# Minibinder design against high molecular weight rubredoxin

Target, high molecular weight rubredoxin from Actinomycetes: MCGHQDAFDDMVDAIDYPMFVVTVASSGRRAGCLVGFASQTSIDPQRFLIGISKRNHTHDIALDADHLAVHLLPKDRLDLAKLFGGHSGYEVDKFTRCEWSEGPHGLPILDGAAFWFAGEILRRIDTGDHDGFLLEPVDGGTRTGSEDPKAWITFSDVHDLEPGRDA

Starting binder: HDYRAEFGRALEDFLRAVSDSEDLQERAERKRQRVMDALDADGPDSAAFKLAASLFVRFLARVYFHYVLGADGQ

Predicted complex (target, then binder):
Amino acid sequence: MCGHQDAFDDMVDAIDYPMFVVTVASSGRRAGCLVGFASQTSIDPQRFLIGISKRNHTHDIALDADHLAVHLLPKDRLDLAKLFGGHSGYEVDKFTRCEWSEGPHGLPILDGAAFWFAGEILRRIDTGDHDGFLLEPVDGGTRTGSEDPKAWITFSDVHDLEPGRDA
Amino acid sequence: HDYRAEFGRALEDFLRAVSDSEDLQERAERKRQRVMDALDADGPDSAAFKLAASLFVRFLARVYFHYVLGADGQ
């Protein structure tokens, strides 16, 4: 039975993938976290599915919310990814340590994001150690620049990893 | 002192601190052993060792992110 477990682990561990910062606001509280379990799941209608760890403070607030904001960060904002990926919302108010503004539905929108969208939560799905949040995009924005970076923060960037070179 | 045995114990201690899952422990130990086997058989500059090590480190990073960082800031 362990052969398929190792094959699955090997596949998902060989993949590098973009990391997103998710923010939420509900009942006078705001939170945010870095997520990697995320993908578009439909073109028409537009759907995006994100996983938030059941152990994360952001998850608790998201259970009471109607919307989430999803942010894609350029590689030169690794500091922002590490802020949201390395600190508990129970221990540190991350929103005092970065530039952000209130966006649609009261959502915190991070100034450092290259792209963001606000999604309506259509469904919550128990996927195991995470809950899946199925989103319909309802608003969004793009940061304009003279040269558009083509590389976004990935799992390897956050963990300081290089494929095939780690030991 | 057996540095490999110490590494094995440290890994086990870490994983048990973050999860009660025997399945997770067994998966991690198989990956550690694969790394050590590749090191012994093919050496530290080999493609086989580098791949095994990369997959293992990425597995540990994924576990650490979920159980340690995700609990506090994912």

Every structure and binding outcome here comes from computation, not from experiment.

## Helices 2 and 3 at the acidic helix

Predicted binding verdict for R30P+R58H+A61M in the binder: much worse than the start. In the binder's helix 2, Arg30 forms a salt bridge with target Asp6. In its helix 3, Arg58 pairs with target Asp16, and Ala61 rests on target Phe155 and His159. The mutant cannot be placed reliably. Lost charge, a proline within a helix and crowding at position 61 could all contribute.

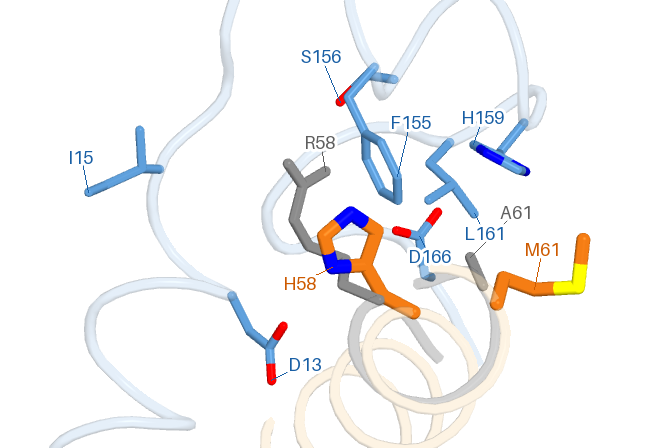
R58H and A61M overlaid on the earlier pose near target Asp13, Phe155 and His159, with old side chains gray, new ones orange and target residues blue. These views use one predicted model apiece and draw its polar contacts as dashes; the discussion ignores those that don't recur across predictions.

Predicted binding after R27W+F49L deteriorates. Binder Arg27 lies against target Gln5 and pairs with Asp9, while binder Phe49 has no lasting target contact. No dependable pose emerges. Tryptophan cannot replace the salt bridge, although an effect of Leu49 on the binder's fold is also possible.

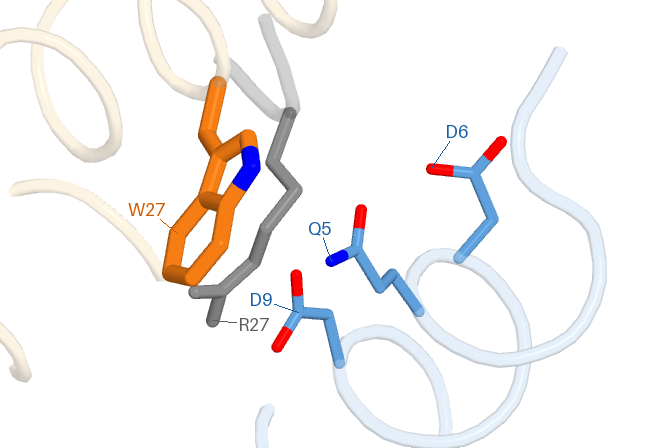
R27W beside target Gln5, Asp6 and Asp9.

The computed effect of R27N+R30K+R62M on binding is strongly detrimental. These binder arginines pair with target Asp6, Asp9 and Asp13, and only position 30 keeps its charge. The mutant's placement is uncertain, plausibly because too little positive charge faces the target's acidic helix.

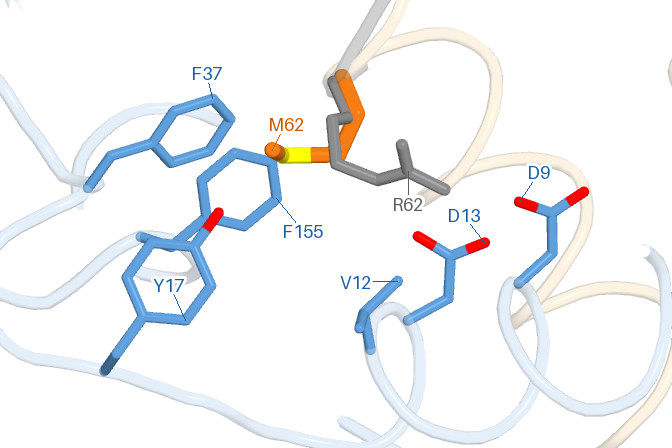
R62M overlaid on the earlier pose near target Asp9, Val12 and Asp13.

The sequence containing K31H+L55V+L69S is predicted to bind more loosely. Binder Lys31 bridges to target Asp6 and Asp9, binder Leu55 covers target Asp10, Asp13 and Ala14, and binder Leu69 only grazes the target. Without a trustworthy pose, lost charge and valine's shorter reach remain guesses at the cause.

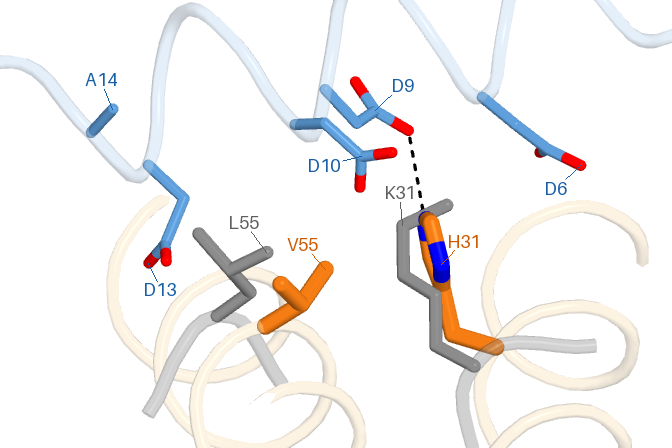
K31H and L55V with target Asp6, Asp9, Asp10, Asp13 and Ala14.

For predicted binding, F59M is about neutral, so the start remains the current lead. Binder Phe59 rests against target Asp9, whereas methionine only brushes Asp9 and Asp13. Binder Lys31 switches from target Asp6 and Asp9 to Asp10 and Asp13. The ring appears dispensable here, and the row of carboxylates offers lysine alternative partners.

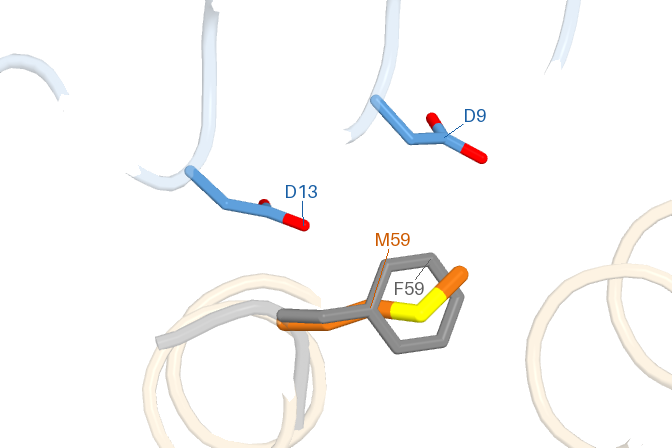
F59M beside target Asp9 and Asp13.

Predicted binding verdict for R58E: greatly improved, making this mutant the current lead. Binder Arg58 pairs with target Asp16 and hydrogen-bonds to Ser156 and the backbone of Asp13 and Ile15. Glutamate gives these up, stays against target Asp13 and hydrogen-bonds to His159. The pose shifts, bringing binder Asp20 into a salt bridge with target Arg55 and binder Arg62 onto target Val12. This reseating may explain why an added acid helps beside an acidic surface.

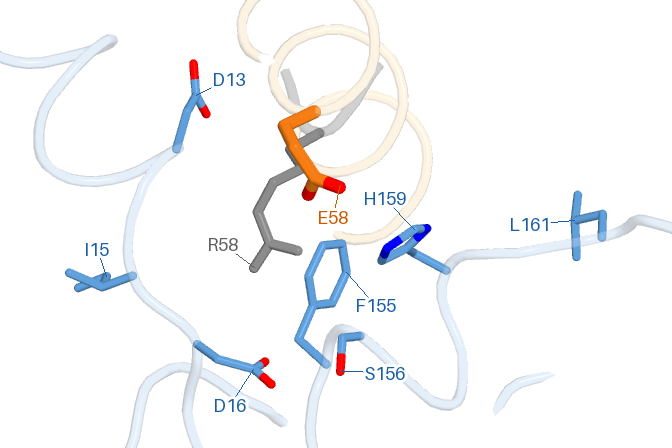
R58E among target Asp13, Asp16, Ser156 and His159.

## Helices 1 and 3 at the target's loops

Modelled binding after R27L+F59Y+L69V deteriorates sharply. In the current lead, binder Arg27 pairs with target Asp9, binder Phe59 lies on target Asp9 and Asp13, and binder Leu69 has no stable partner. The mutant has no reliable placement. Removing the salt bridge is a plausible cause, but it is not separated from the other changes.

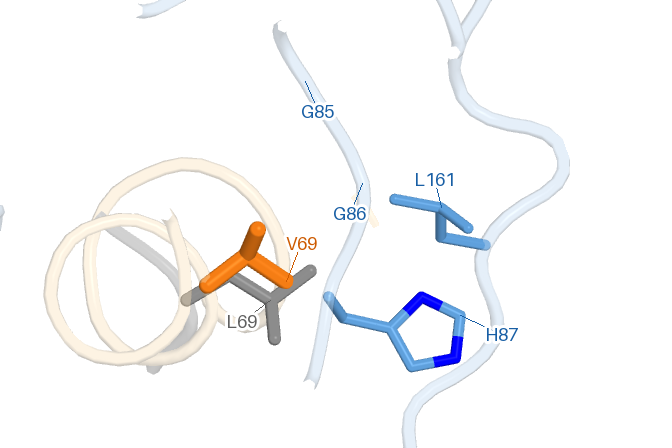
L69V near target Gly85, Gly86 and His87.

The predicted effect of H66M+G70D on binding is detrimental. In the shifted pose, binder His66 hydrogen-bonds to target Tyr17, and the backbone of binder Gly70 bonds to target Asn56. Methionine offers only packing, against target Tyr17, Met19 and Phe37, and aspartate merely skims Arg55 and Asn56. Binder Phe65 also leaves target Met19 and Leu34, suggesting that the end of helix 3 sits less well.

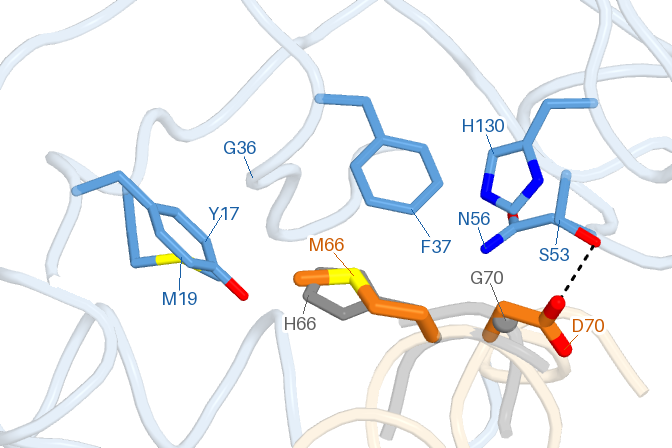
H66M and G70D with target Tyr17, Met19, Phe37 and Asn56.

The sequence containing E22P+V57I+E58R is expected to bind more tightly and becomes the current lead. Binder position 22 stays out of steady contact, while Ile57 begins to reach target Glu162 and Pro163. The restored Arg58 lies on target Asp13 without its original hydrogen bonds, and binder Leu55 and Ala61 regain target Ala14 and Phe155, respectively. No single mutation can take the credit, but glutamate at 58 is evidently not required.

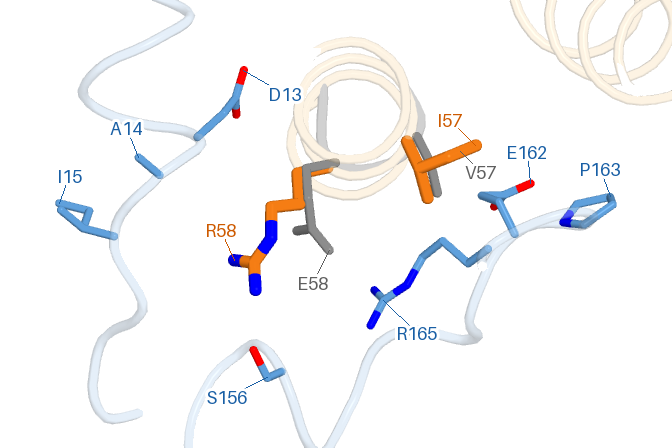
E58R and V57I near target Asp13, Glu162 and Pro163.

For computed binding, A10R+L69Q is beneficial, and both mutations join the current lead. Where alanine has no steady contact, binder Arg10 reaches from helix 1 to hydrogen-bond with the backbone of target Glu162. Binder Gln69 comes lightly against target Gly85 and Gly86. Binder Arg58 gains target Leu161, and binder Phe65 gains target His159. A long, positive donor plausibly suits the target's acidic C-terminal tail, though neither mutation is tested alone.

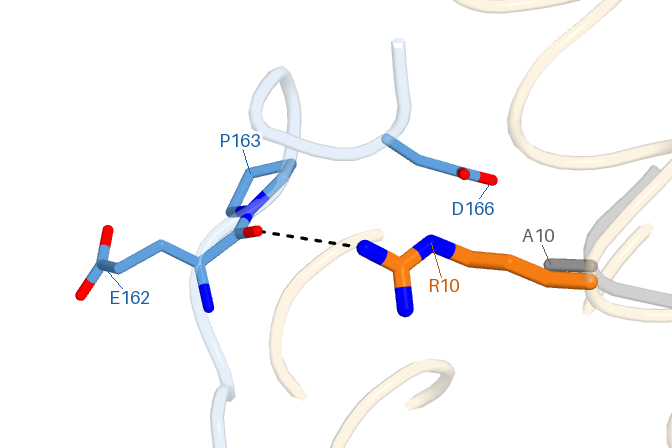
A10R beside target Glu162, Pro163 and Asp166.

Predicted binding verdict for A71Q: steady, and the mutation is not kept. Binder Ala71, late in helix 3, touches target Arg55. Glutamine instead hydrogen-bonds to target His130 and the backbone of Leu34 and Ser53. The added contacts bring no clear benefit, perhaps because removing water from the amide offsets them.

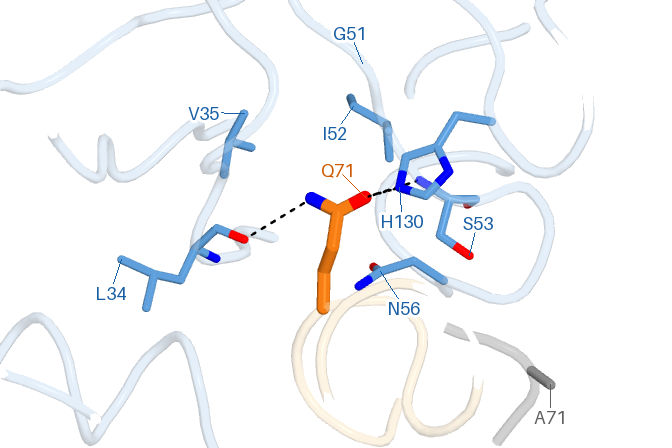
A71Q near target Leu34, Ser53 and His130, with the old binder overlaid on the new pose.

Predicted binding after K31R+F65S deteriorates. Binder Phe65 nestles among target Met19, Leu34, Gly85, Phe155 and His159, while serine hardly reaches Phe155. Binder position 31 stays positive but trades salt bridges with target Asp6 and Asp9 for Asp10. Emptying a largely hydrophobic pocket seems the likelier cause, although either mutation may contribute.

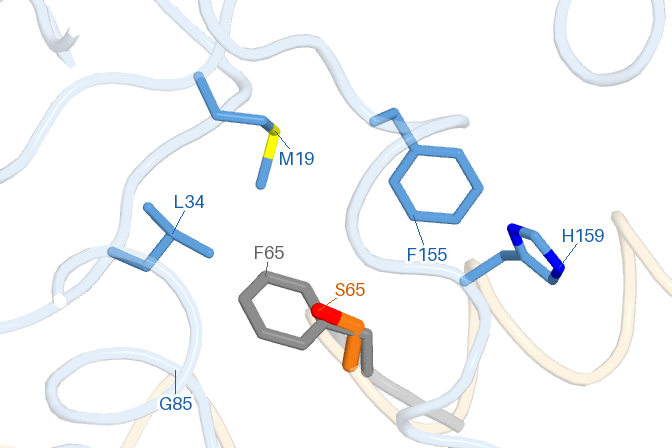
F65S among target Met19, Leu34, Gly85, Phe155 and His159.

## Around target Gln5, Asp6 and Asp9

The modelled effect of D20A+R30Y+K31Q on binding is strongly detrimental. Binder Asp20, in a loop, has only a faint contact with target Arg55 to lose. Binder Tyr30 leans on target Asp6 without arginine's salt bridge or its hydrogen bond to Gln5, and binder Gln31 replaces lysine's salt bridges with glancing contacts. The pose moves and helix 1 loses bonds to the target's tail, suggesting that these charges help position the whole binder.

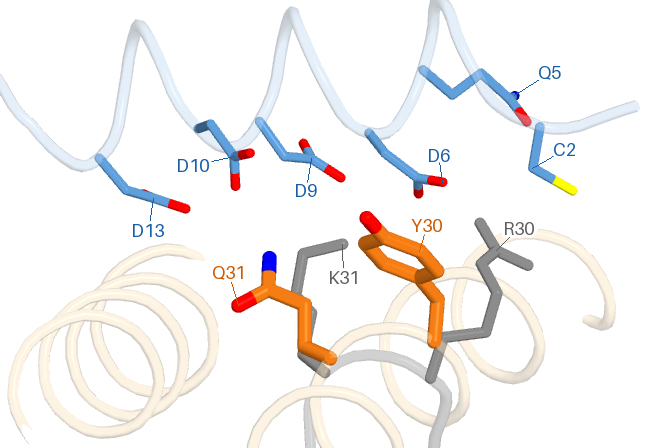
R30Y and K31Q with target Cys2, Gln5, Asp6 and Asp9.

The sequence containing K31Q+F59Y+A71S is predicted to bind far more loosely. Binder Gln31 again lacks the salt bridges. Binder Tyr59 rests on target Asp9 as phenylalanine does, and binder Ser71 exchanges contact with target Arg55 for a hydrogen bond to the Leu34 backbone. The recurrence of K31Q points toward lost charge without isolating it.

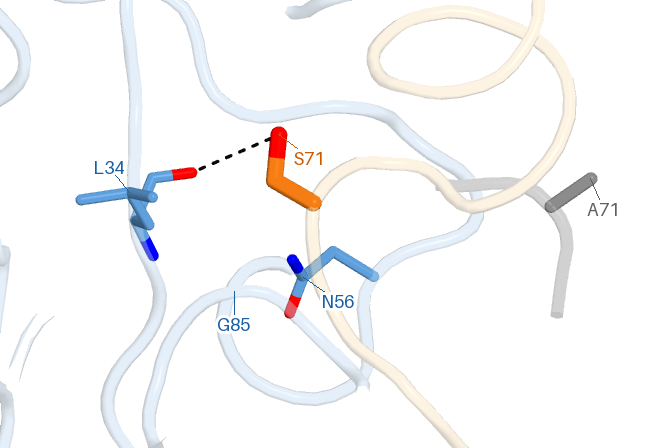
A71S near target Leu34, Asn56 and Gly85, with the old binder overlaid on the new pose.

For predicted binding, R27L is highly detrimental. Leucine still touches target Asp9 but cannot pair with its charge as arginine does. The binder shifts, its Asp23 loses target Gln5, and its Arg10 loses target Glu162. This single mutation supports an anchoring role for binder Arg27, consistent with every earlier mutant that replaces it.

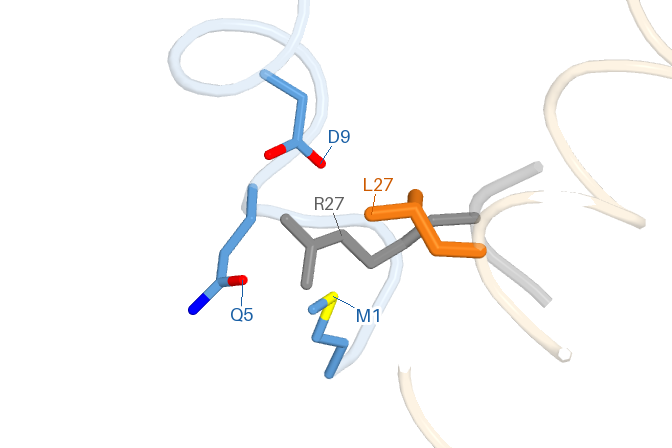
R27L beside target Met1, Gln5 and Asp9.

## The target's tail and the Tyr17–Phe37 patch

Predicted binding verdict for E6H: worsened. Binder Glu6 sits close to the like charge of target Asp166, but also lies on Pro163 and hydrogen-bonds to the Gly164 backbone. Histidine touches target Gly164 and Asp166 without that bond, and binder Arg10 lets go of target Glu162. The backbone bonds apparently matter more than relieving the repulsion.

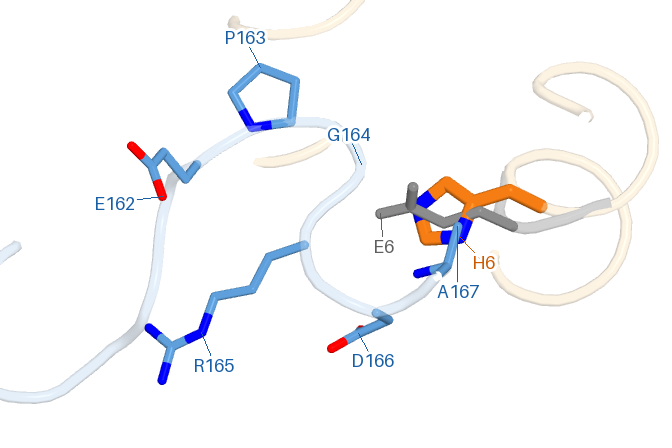
E6H along target Glu162, Pro163, Gly164 and Asp166.

Computed binding after R10H+H66Y remains comparable, and the current lead stays. Binder His10 gives up arginine's bond to target Glu162 and only brushes Leu161. Binder Tyr66 keeps histidine's hydrogen bond to target Tyr17, adds another to the Gly36 backbone and spreads onto His130 and Phe155. A gain at one site may cancel a loss at the other.

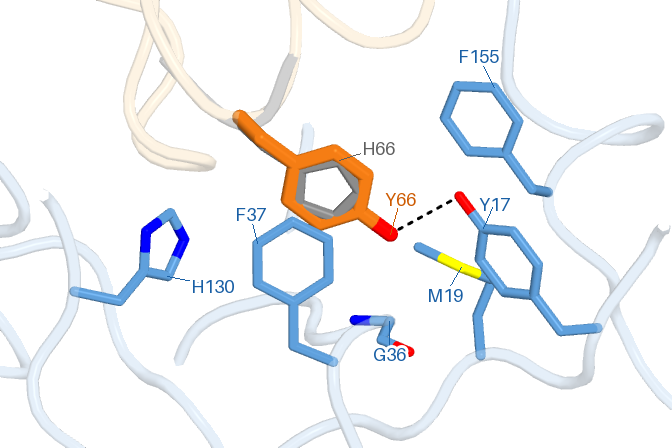
H66Y among target Tyr17, Gly36, Phe37, His130 and Phe155.

The predicted effect of D20Q+H66T on binding is severely detrimental. Binder Gln20 loses aspartate's slight contact with target Arg55. Binder Thr66 keeps target Phe37 but not Tyr17 or Gly36, and contacts with target Gln5 and Glu162 are lost farther away. Threonine may be too short for this patch, although position 20 could share responsibility.

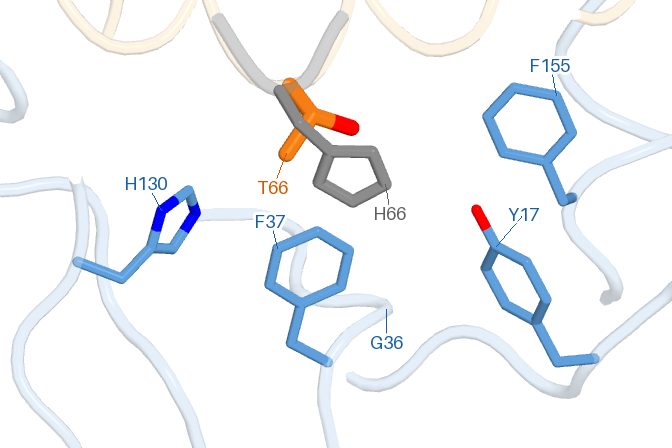
H66T near target Tyr17, Gly36 and Phe37.

## The whole interface

The best design carries A10R+E22P+V57I+L69Q, with position 58 back at arginine, and is predicted to bind far better than the start.

Final binder: HDYRAEFGRRLEDFLRAVSDSPDLQERAERKRQRVMDALDADGPDSAAFKLAASLFIRFLARVYFHYVQGADGQ

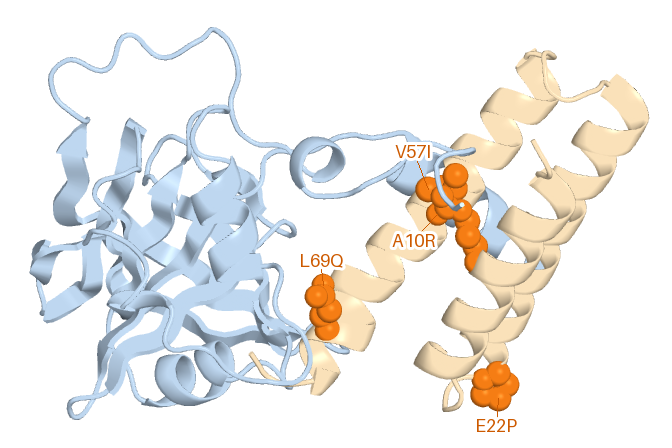
The final complex, with the target pale blue, the binder pale orange and side chains that differ from the start as orange spheres.

The predictions favor long, positive side chains opposite target Asp6, Asp9, Asp10 and Asp13, supplied by binder Arg27, Arg30, Lys31, Arg34 and Arg62. The evidence is most direct for Arg27. Positive charge is not a rule everywhere, since binder position 58 accommodates glutamate or arginine depending on context.

On binder helix 3, they favor a large hydrophobic residue such as Phe65 in the pocket around target Met19, Leu34 and Phe155, and a hydrogen-bonding ring at 66, histidine or possibly tyrosine, facing target Tyr17. Along the target's tail, they favor backbone hydrogen bonds from binder Glu6 and Arg10, with binder Ile57 against target Leu161 and Pro163. Methionine at binder position 59 and glutamine at 71 are tolerated without clear gain.

The predictions disfavor neutralizing the basic face of helix 2 and replacing binder Glu6 with histidine. From combined mutants only, they also argue against small side chains at 65 or 66 and against giving up the hydrogen bonds to target Tyr17 and Asn56.